# Nanobody mutants against a Spo0E family phosphatase

The target is an aspartyl-phosphate phosphatase Spo0E family protein from Bacillaceae.

Target sequence: MTTGTSLEIQIEQLRKKMYHAYENNESYDHIIKISQKLDDLLNKLDNLKKTHKLNEKSGGRLYR

Starting nanobody, numbered sequentially along the chain: EVQLVESGGGVVQPGGSLRLSCAASGFASPLHVMYWYRQAAGIERELIASILVDDLILYVDSVKGRFTISRDNSENTMYLQMNSLRAEDTGLYYCAKFESYYDDSLGGWVPKYYWGQGTLVTVSS

Modelled complex:
């Protein structure tokens, strides 16, 4: 599983790829596939934040 | 619960205009990427316009210059302004959202596609 910092780096790298593809008029299918993967990574980051919030809510201790 | 609701379809003459709306509610993550698709009878659903991350916008060639996609993030609503309508634009118009979520039982990320019910656009000569 990728850490939050590594995930954020992947997100920014993929964002740059999307802009490059867009600016160079690459195929719409290619640009859309990049955007879908980027959306997926953003959802993963959001899920990591939810896990962190749950940990904070229980006083920084995770119960099983 | 997650919902996408389209509205604004109707019957117009060629050259006419319609404005479609897609109201989104119940999504846990920001609405970064949203799509408009259409489906004519007997044909697979086709992508026609997209708002991507950072509001980058794509149109397929057949609608470019005639359709305008936009959104109002304060209302979680996406719009499609359709001008200079042609008979070939007749079909059922859907908005869509792609989302991924972690499935504990599968131990991995699962893609989830959300679709509205569609709104019918008829361009009759």
């Amino acid at each position: 599983m990728t850490t939050g910092t590594s995930l954020e780096i992947q997100i920014e790298q993929l964002r740059k790829k999307m802009y490059h593809a867009y600016e160079n008029n690459e195929s719409y299918d290619h640009i859309i596939k990049i955007s879908q993967k980027l959306d997926d990574l953003l959802n993963k980051l959001d899920n990591l934040k939810k896990t962190h919030k749950l940990n904070e809510k229980s006083g920084g201790r995770l119960y099983r | 619960e997650v919902q996408l609701v389209e509205s604004g379809g109707g019957v117009v003459q060629p050259g006419g205009s319609l404005r479609l709306s897609c109201a989104a509610s119940g999504f846990a993550s920001p609405l970064h990427v949203m799509y408009w698709y259409r489906q004519a009878a007997g044909i697979e659903r086709e992508l026609i316009a997209s708002i991507l991350v950072d509001d980058l916008i794509l149109y397929v060639d057949s609608v470019k210059g005639r359709f305008t996609i936009s959104r109002d993030n304060s209302e979680n609503t996406m719009y499609l302004q359709m001008n200079s309508l042609r008979a070939e634009d007749t079909g059922l118009y859907y908005c869509a959202k792609f989302e991924s979520y972690y499935d504990d039982s599968l131990g991995g990320w699962v893609p989830k596609y959300y679709w509205g019910q569609g709104t019918l656009v008829t361009v009759s000569s």

Every structure here is a computed model of the complex, and every binding outcome is a prediction from such models rather than a measurement.

## V53F

Q: With the starting nanobody as our reference, would V53F help or hurt the interaction?

A: Hurt, the prediction says. V53, in the binder's CDR2, rests against target M18, L38 and L42. With phenylalanine there, the complex cannot be modelled reliably. The ring may be too large for this hydrophobic patch.

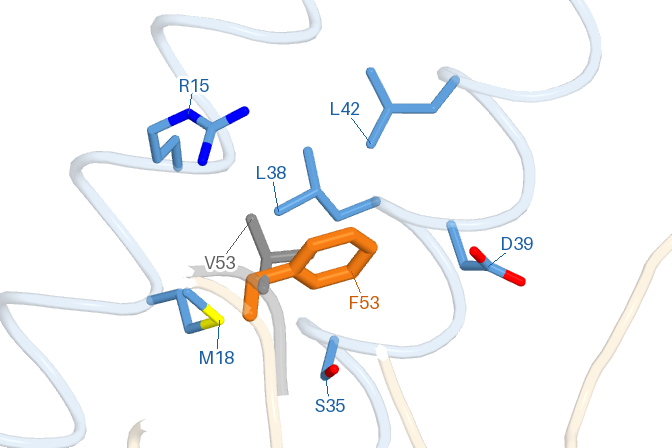
V53F near target M18, L38 and L42, with the old side chain gray, the new one orange and target residues blue. Here and below, any dashes link polar atoms that lie close in one sampled model; the text follows the consensus of the predictions, so the two can differ.

## H32F

Q: What happens to binding in the H32F mutant?

A: It likely stays put. In CDR1, H32 lies against target L42. Phenylalanine keeps that contact and reaches target N43, while binder Y59 loses its backbone hydrogen bond to target Y28. The larger, nonpolar ring brings no net gain, so the reference stands.

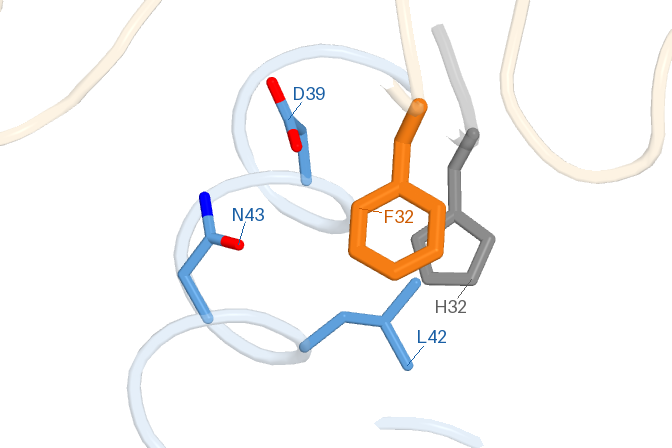
H32F beside target D39, L42 and N43.

## D54S

Q: Compared with the reference, does D54S improve binding?

A: No, predicted binding declines. D54 in CDR2 forms a salt bridge with target R15, and both touches and hydrogen-bonds to target Y19. The mutant yields no trustworthy placement, but a short, neutral serine presumably cannot stand in for the carboxylate.

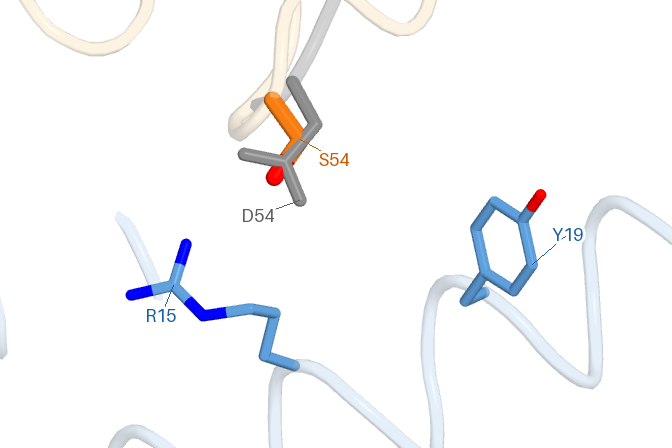
D54S with target R15 and Y19.

## F98Y

Q: Is the F98Y mutant a poorer binder than the reference?

A: No, it is predicted to be a better one. F98 in CDR3 only grazes target Q36, D39 and D40. Tyrosine settles against Q36 and D40 and hydrogen-bonds to D40, plausibly because its added hydroxyl suits a carboxylate. Binder H32 also gains contact with target D39. F98Y joins the reference.

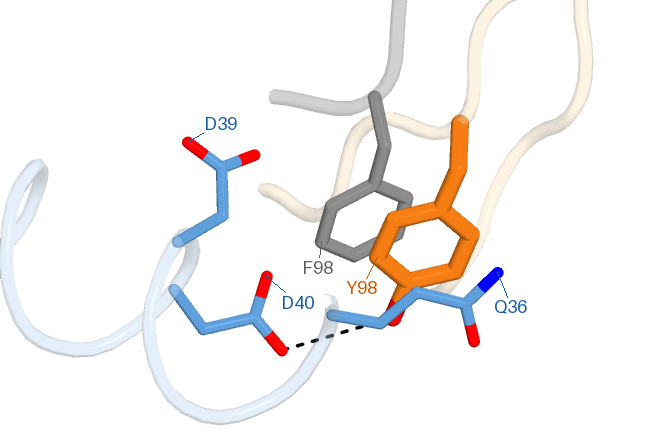
F98Y facing target Q36, D39 and D40.

## P30L+Y35E+S50G

Q: Is binding lost with P30L+Y35E+S50G?

A: No, it is predicted to be preserved. Binder P30 in CDR1 and S50 in CDR2 give up only faint contacts, with target N43 and I32 respectively. Glutamate at CDR1 position 35 still meets target I32 but lacks the tyrosine's hydrogen bond to target Q36.

Elsewhere, binder L58 loses contact with target Y22, and binder Y59 loses its backbone bond to target Y28. Framework L47 gains contact with target I32, which may compensate. The reference is unchanged.

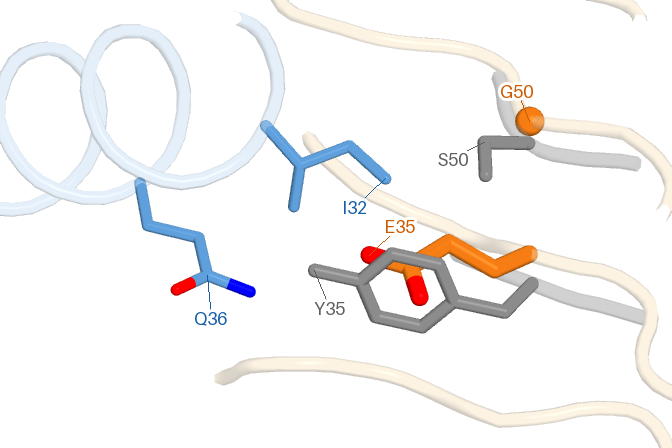
Y35E and S50G near target I32 and Q36.

## Y35I+L58E+Y98W

Q: Would Y35I+L58E+Y98W help or hurt the interaction?

A: Hurt, and badly, by prediction. L58 in CDR2 nestles among target Y22, Y28, I31 and I32. Glutamate loses both isoleucines, although it makes a backbone hydrogen bond to Y28 as binder Y59 loses its own. Binder I35 merely brushes target I32 and Q36, while W98 keeps the tyrosine's contacts.

New contacts from framework L47 to target Y28 and I32 do not rescue the mutant. A charge in a hydrophobic patch is a reasonable suspect, but the replacements are not tested separately.

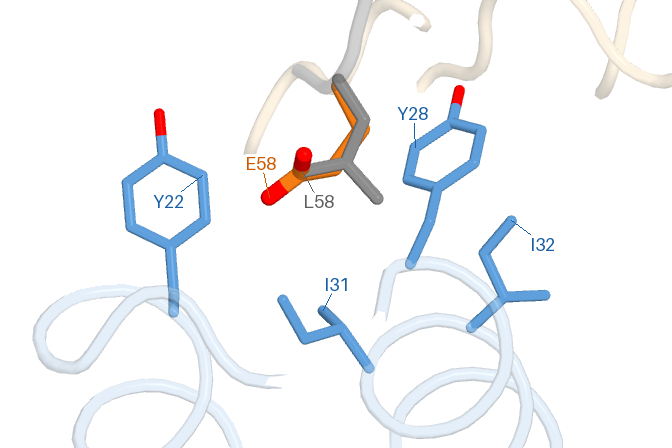
L58E among target Y22, Y28, I31 and I32.

## V53Y

Q: What happens to binding in the V53Y mutant?

A: It likely falls sharply. Tyrosine retains target M18, L38 and L42 and the backbone hydrogen bond to target S35, trading D39 for R15. Its neighbours suffer: binder H32 loses its packing against target D39 and L42, and binder L56 parts from target Y19. The bulky ring may be propping the surfaces apart.

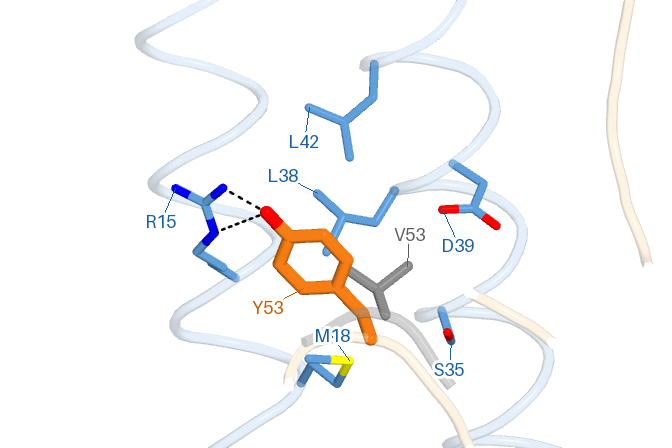
V53Y amid target R15, M18, S35, L38, D39 and L42.

## L52Q+L58R+Y98N

Q: Does L52Q+L58R+Y98N improve on the reference?

A: No, predicted binding declines steeply, and there is no dependable model of the new contacts. In the reference, binder L52 leans on target S35, L58 occupies the patch around target I31 and I32, and Y98 engages target Q36 and D40. More polar side chains probably spoil this packing, though no single replacement can be blamed.

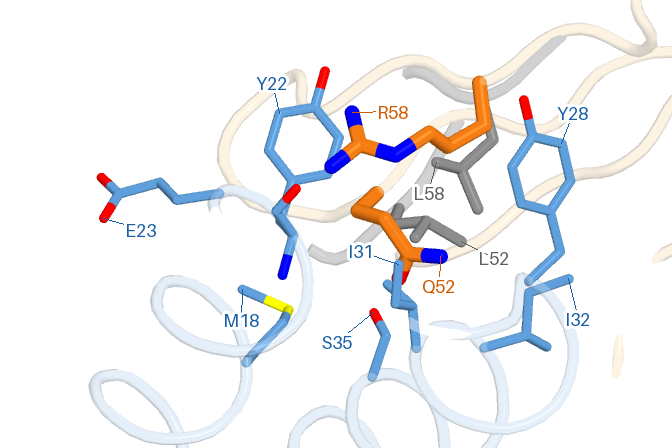
L58R and L52Q laid onto the earlier design's pose, near target Y22, Y28, I31, I32 and S35.

## H32R

Q: Is the H32R mutant a poorer binder than the reference?

A: No, it is predicted to be far better. Binder H32 touches target D39 and L42 and hydrogen-bonds to D39. Arginine keeps the packing, forms a salt bridge with D39 and adds a hydrogen bond to target N43. Since phenylalanine made little difference here, positive charge and polar reach seem to matter more than bulk. H32R joins F98Y in the reference.

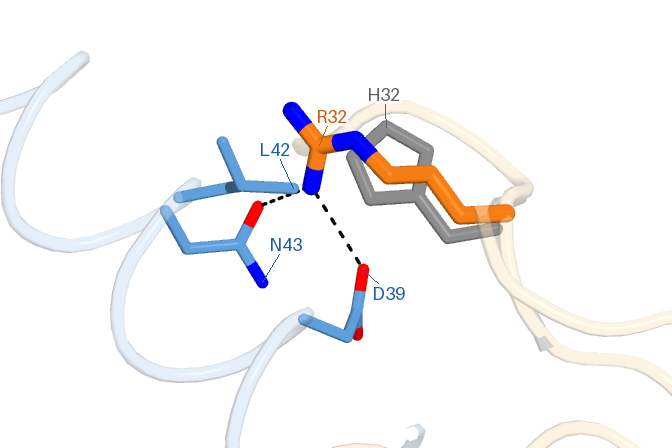
H32R beside target D39, L42 and N43.

## V33I

Q: Is binding lost with V33I?

A: No, it is expected to hold steady. V33 in CDR1 contacts target D39, and the longer isoleucine also reaches target S35 and Q36. Extra hydrocarbon against these polar residues apparently adds little, and the reference keeps valine.

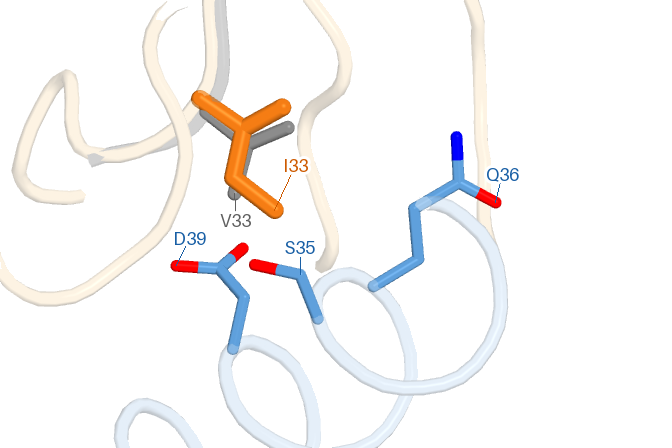
V33I against target S35, Q36 and D39.

## L56I

Q: Would L56I help or hurt the interaction?

A: Neither, really, in the prediction. L56 in CDR2 lies on target M18 and Y22. Its isomer adds contact with target Y19, but neighbouring binder I57 loses its backbone hydrogen bond to Y22. These changes may cancel, and leucine stays.

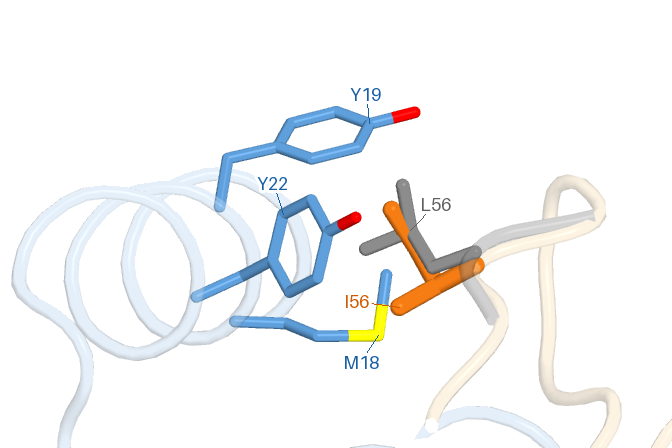
L56I with target M18, Y19 and Y22.

## V33I+P111S+Y113I

Q: What happens to binding with V33I+P111S+Y113I?

A: It likely goes up. Binder I33 again spans target S35, Q36 and D39. In CDR3, S111 skims target D40 where proline had no lasting contact, and I113 gives up the tyrosine's hydrogen bond to target Q36. Meanwhile binder Y98 gains contact with target D39, and binder S100 gains hydrogen bonding to target N43, partly through backbone.

V33I alone was neutral, so the CDR3 replacements probably contribute, perhaps by letting the loop settle differently. Their separate shares are unknown. All three enter the reference.

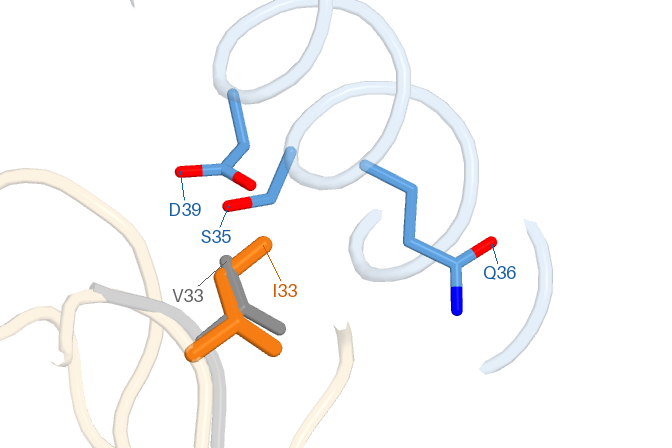
V33I alongside target S35, Q36 and D39.

## V53W+D54W+I57V

Q: Compared with the reference, does V53W+D54W+I57V improve binding?

A: No, predicted binding declines greatly. Binder W53 holds target L38 and L42 but loses M18, D39 and the backbone bond to S35. Binder W54 merely rests on target R15, with the salt bridge and the Y19 interactions gone. V57 preserves the backbone bond to target Y22, so the bulky tryptophans are the likelier cause.

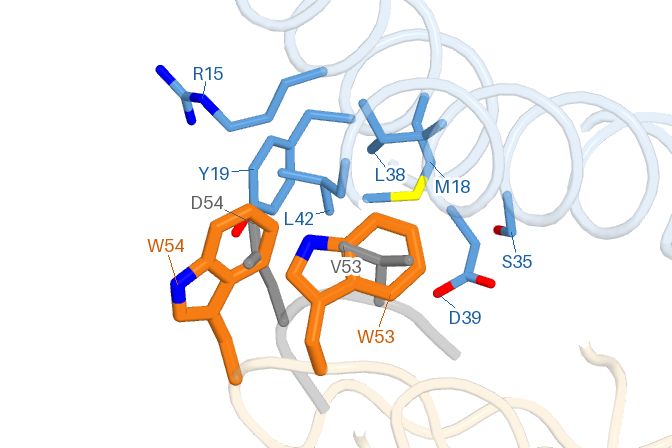
V53W and D54W near target R15, M18, Y19, L38 and L42.

## L56D

Q: Is the L56D mutant a poorer binder than the reference?

A: Yes, it is modelled as poorer. In this reference, binder L56 covers target M18, Y19 and Y22, whereas aspartate reaches only Y22. Binder V53 and D54 also lose their packing against M18 and Y19, respectively. A short, charged side chain seems ill suited to this surface of methionine and aromatic rings.

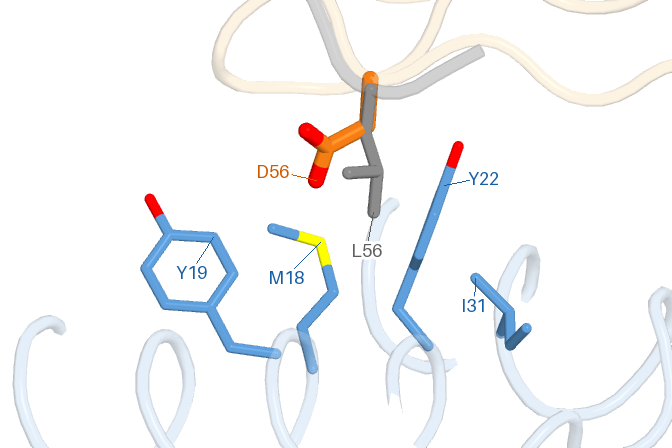
L56D near target M18, Y19, Y22 and I31.

## I57L

Q: Is binding lost with I57L?

A: No, predicted binding is preserved. This CDR2 position hydrogen-bonds to target Y22 through its backbone, which leucine supplies just as isoleucine does. That probably explains the indifference, and the reference keeps I57.

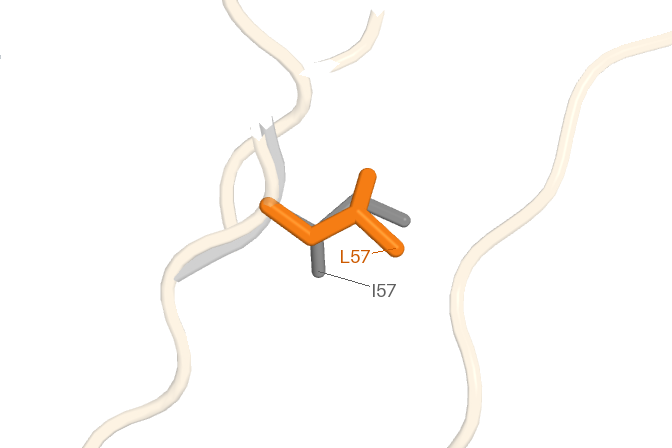
I57L, with no target residue close enough to be drawn.

## D54I

Q: Would D54I help or hurt the interaction?

A: It is predicted to hurt. Isoleucine touches target R15 and M18 but can make neither the salt bridge to R15 nor the hydrogen bond to target Y19. Binder V53, L56 and I57 also lose their links to target M18, Y19 and Y22, respectively. Taken with D54S, this suggests that the carboxylate matters.

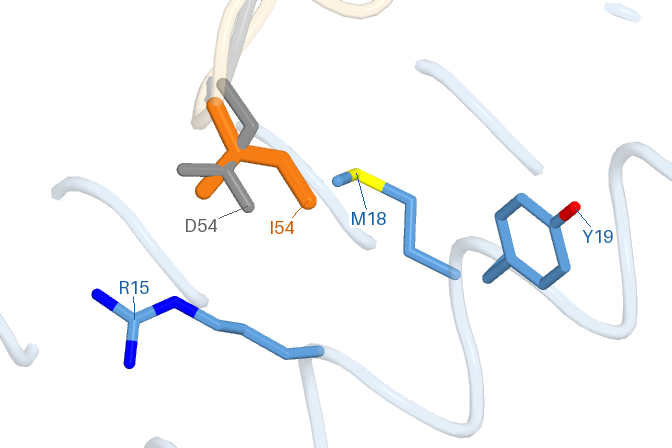
D54I beside target R15, M18 and Y19.

## V53S

Q: What happens to binding in the V53S mutant?

A: It likely goes down. Serine keeps target M18 and L38 and adds hydrogen bonding to target S35, while binder D54 gains packing against target R15. However, serine no longer reaches target D39 or L42. The polar bonds apparently fail to repay the lost packing. Since larger rings also fare worse, valine seems to suit this spot in both size and character.

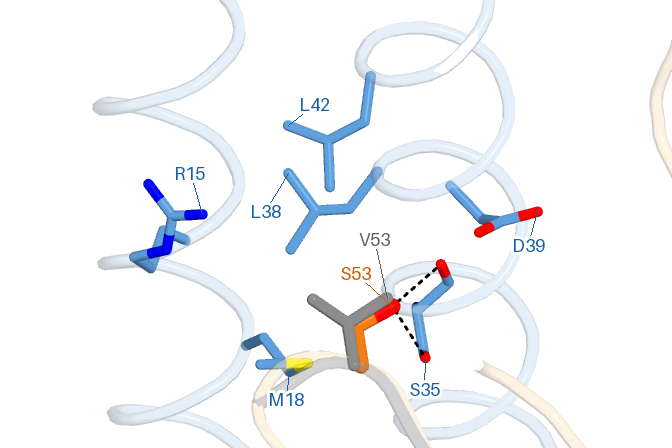
V53S amid target M18, S35, L38, D39 and L42.

## W109Y

Q: Does the W109Y mutant bind better than the reference?

A: No, predicted binding is on a par. W109 in CDR3 lies along target N43, K44 and N47. The smaller tyrosine rests on K44 and hydrogen-bonds to N47. Binder S100 gains packing against target D40 but loses a hydrogen bond to N43. The exchange looks even, and tryptophan stays.

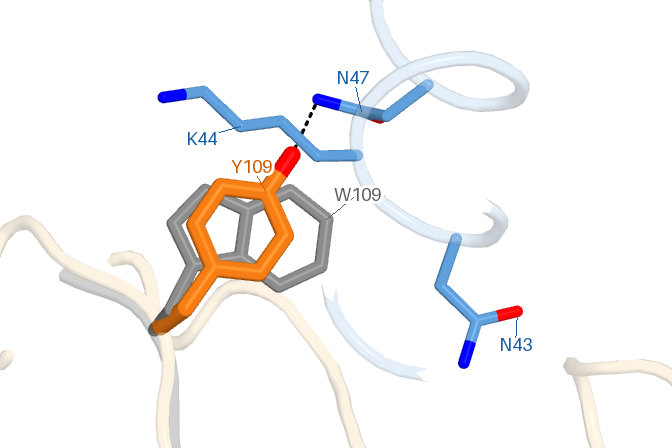
W109Y along target N43, K44 and N47.

## L56I in the updated reference

Q: With V33I+P111S+Y113I in place, does L56I make a poorer binder?

A: No, an equivalent one, by prediction. Both side chains contact target M18, Y19 and Y22. Binder I57 again loses its backbone bond to Y22, at no evident cost. Either hydrophobic isomer appears to serve, and the reference keeps leucine.

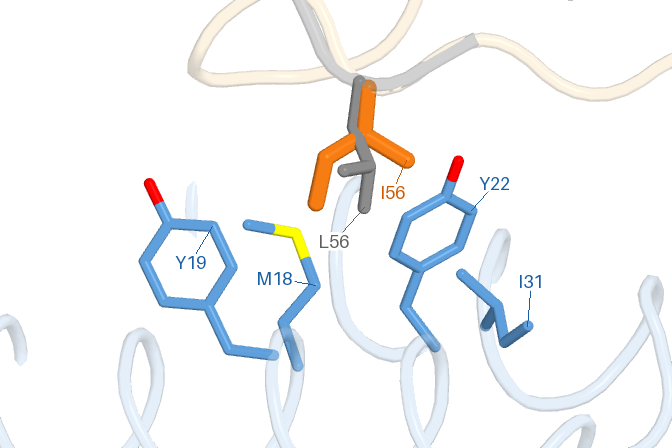
L56I near target M18, Y19, Y22 and I31.

## What this target wants from a binder

The best design of the series is H32R+V33I+F98Y+P111S+Y113I. It is predicted to bind far better than the starting nanobody, and its interface is modelled with confidence.

Its sequence: EVQLVESGGGVVQPGGSLRLSCAASGFASPLRIMYWYRQAAGIERELIASILVDDLILYVDSVKGRFTISRDNSENTMYLQMNSLRAEDTGLYYCAKYESYYDDSLGGWVSKIYWGQGTLVTVSS

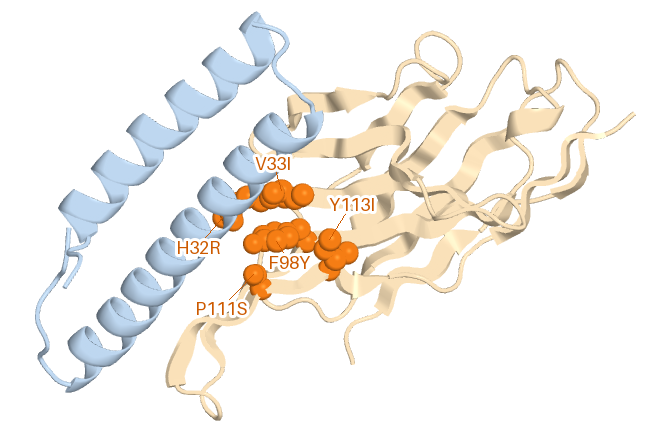
The whole final complex, with the target pale blue, the binder pale orange and side chains that differ from the start as orange spheres.

On the hydrophobic part of this helical site, the predictions favor aliphatic side chains in CDR2. Binder position 53 does best with valine against target M18, L38 and L42. Position 56 takes leucine or isoleucine against target M18, Y19 and Y22. Leucines at 52 and 58 cover the area around target I32, although the evidence for keeping them comes only from combined replacements.

Around that patch, the predictions favor matched charges and hydrogen bonds. Binder D54 pairs with target R15 and Y19. Binder R32 bridges to target D39, and in the final model to D46 as well. Tyrosine is preferred to phenylalanine at binder position 98, where it hydrogen-bonds to target D40, while binder S100 engages D40 and N43. V33I+P111S+Y113I is favored as a set, and I57L and W109Y are tolerated.

The predictions argue against aromatic rings or serine at binder position 53, removing the carboxylate at 54, aspartate at 56 and, less certainly, a charge at 58. Added contacts alone do not ensure better predicted binding: the favored side chains fit the space and match the chemistry they face.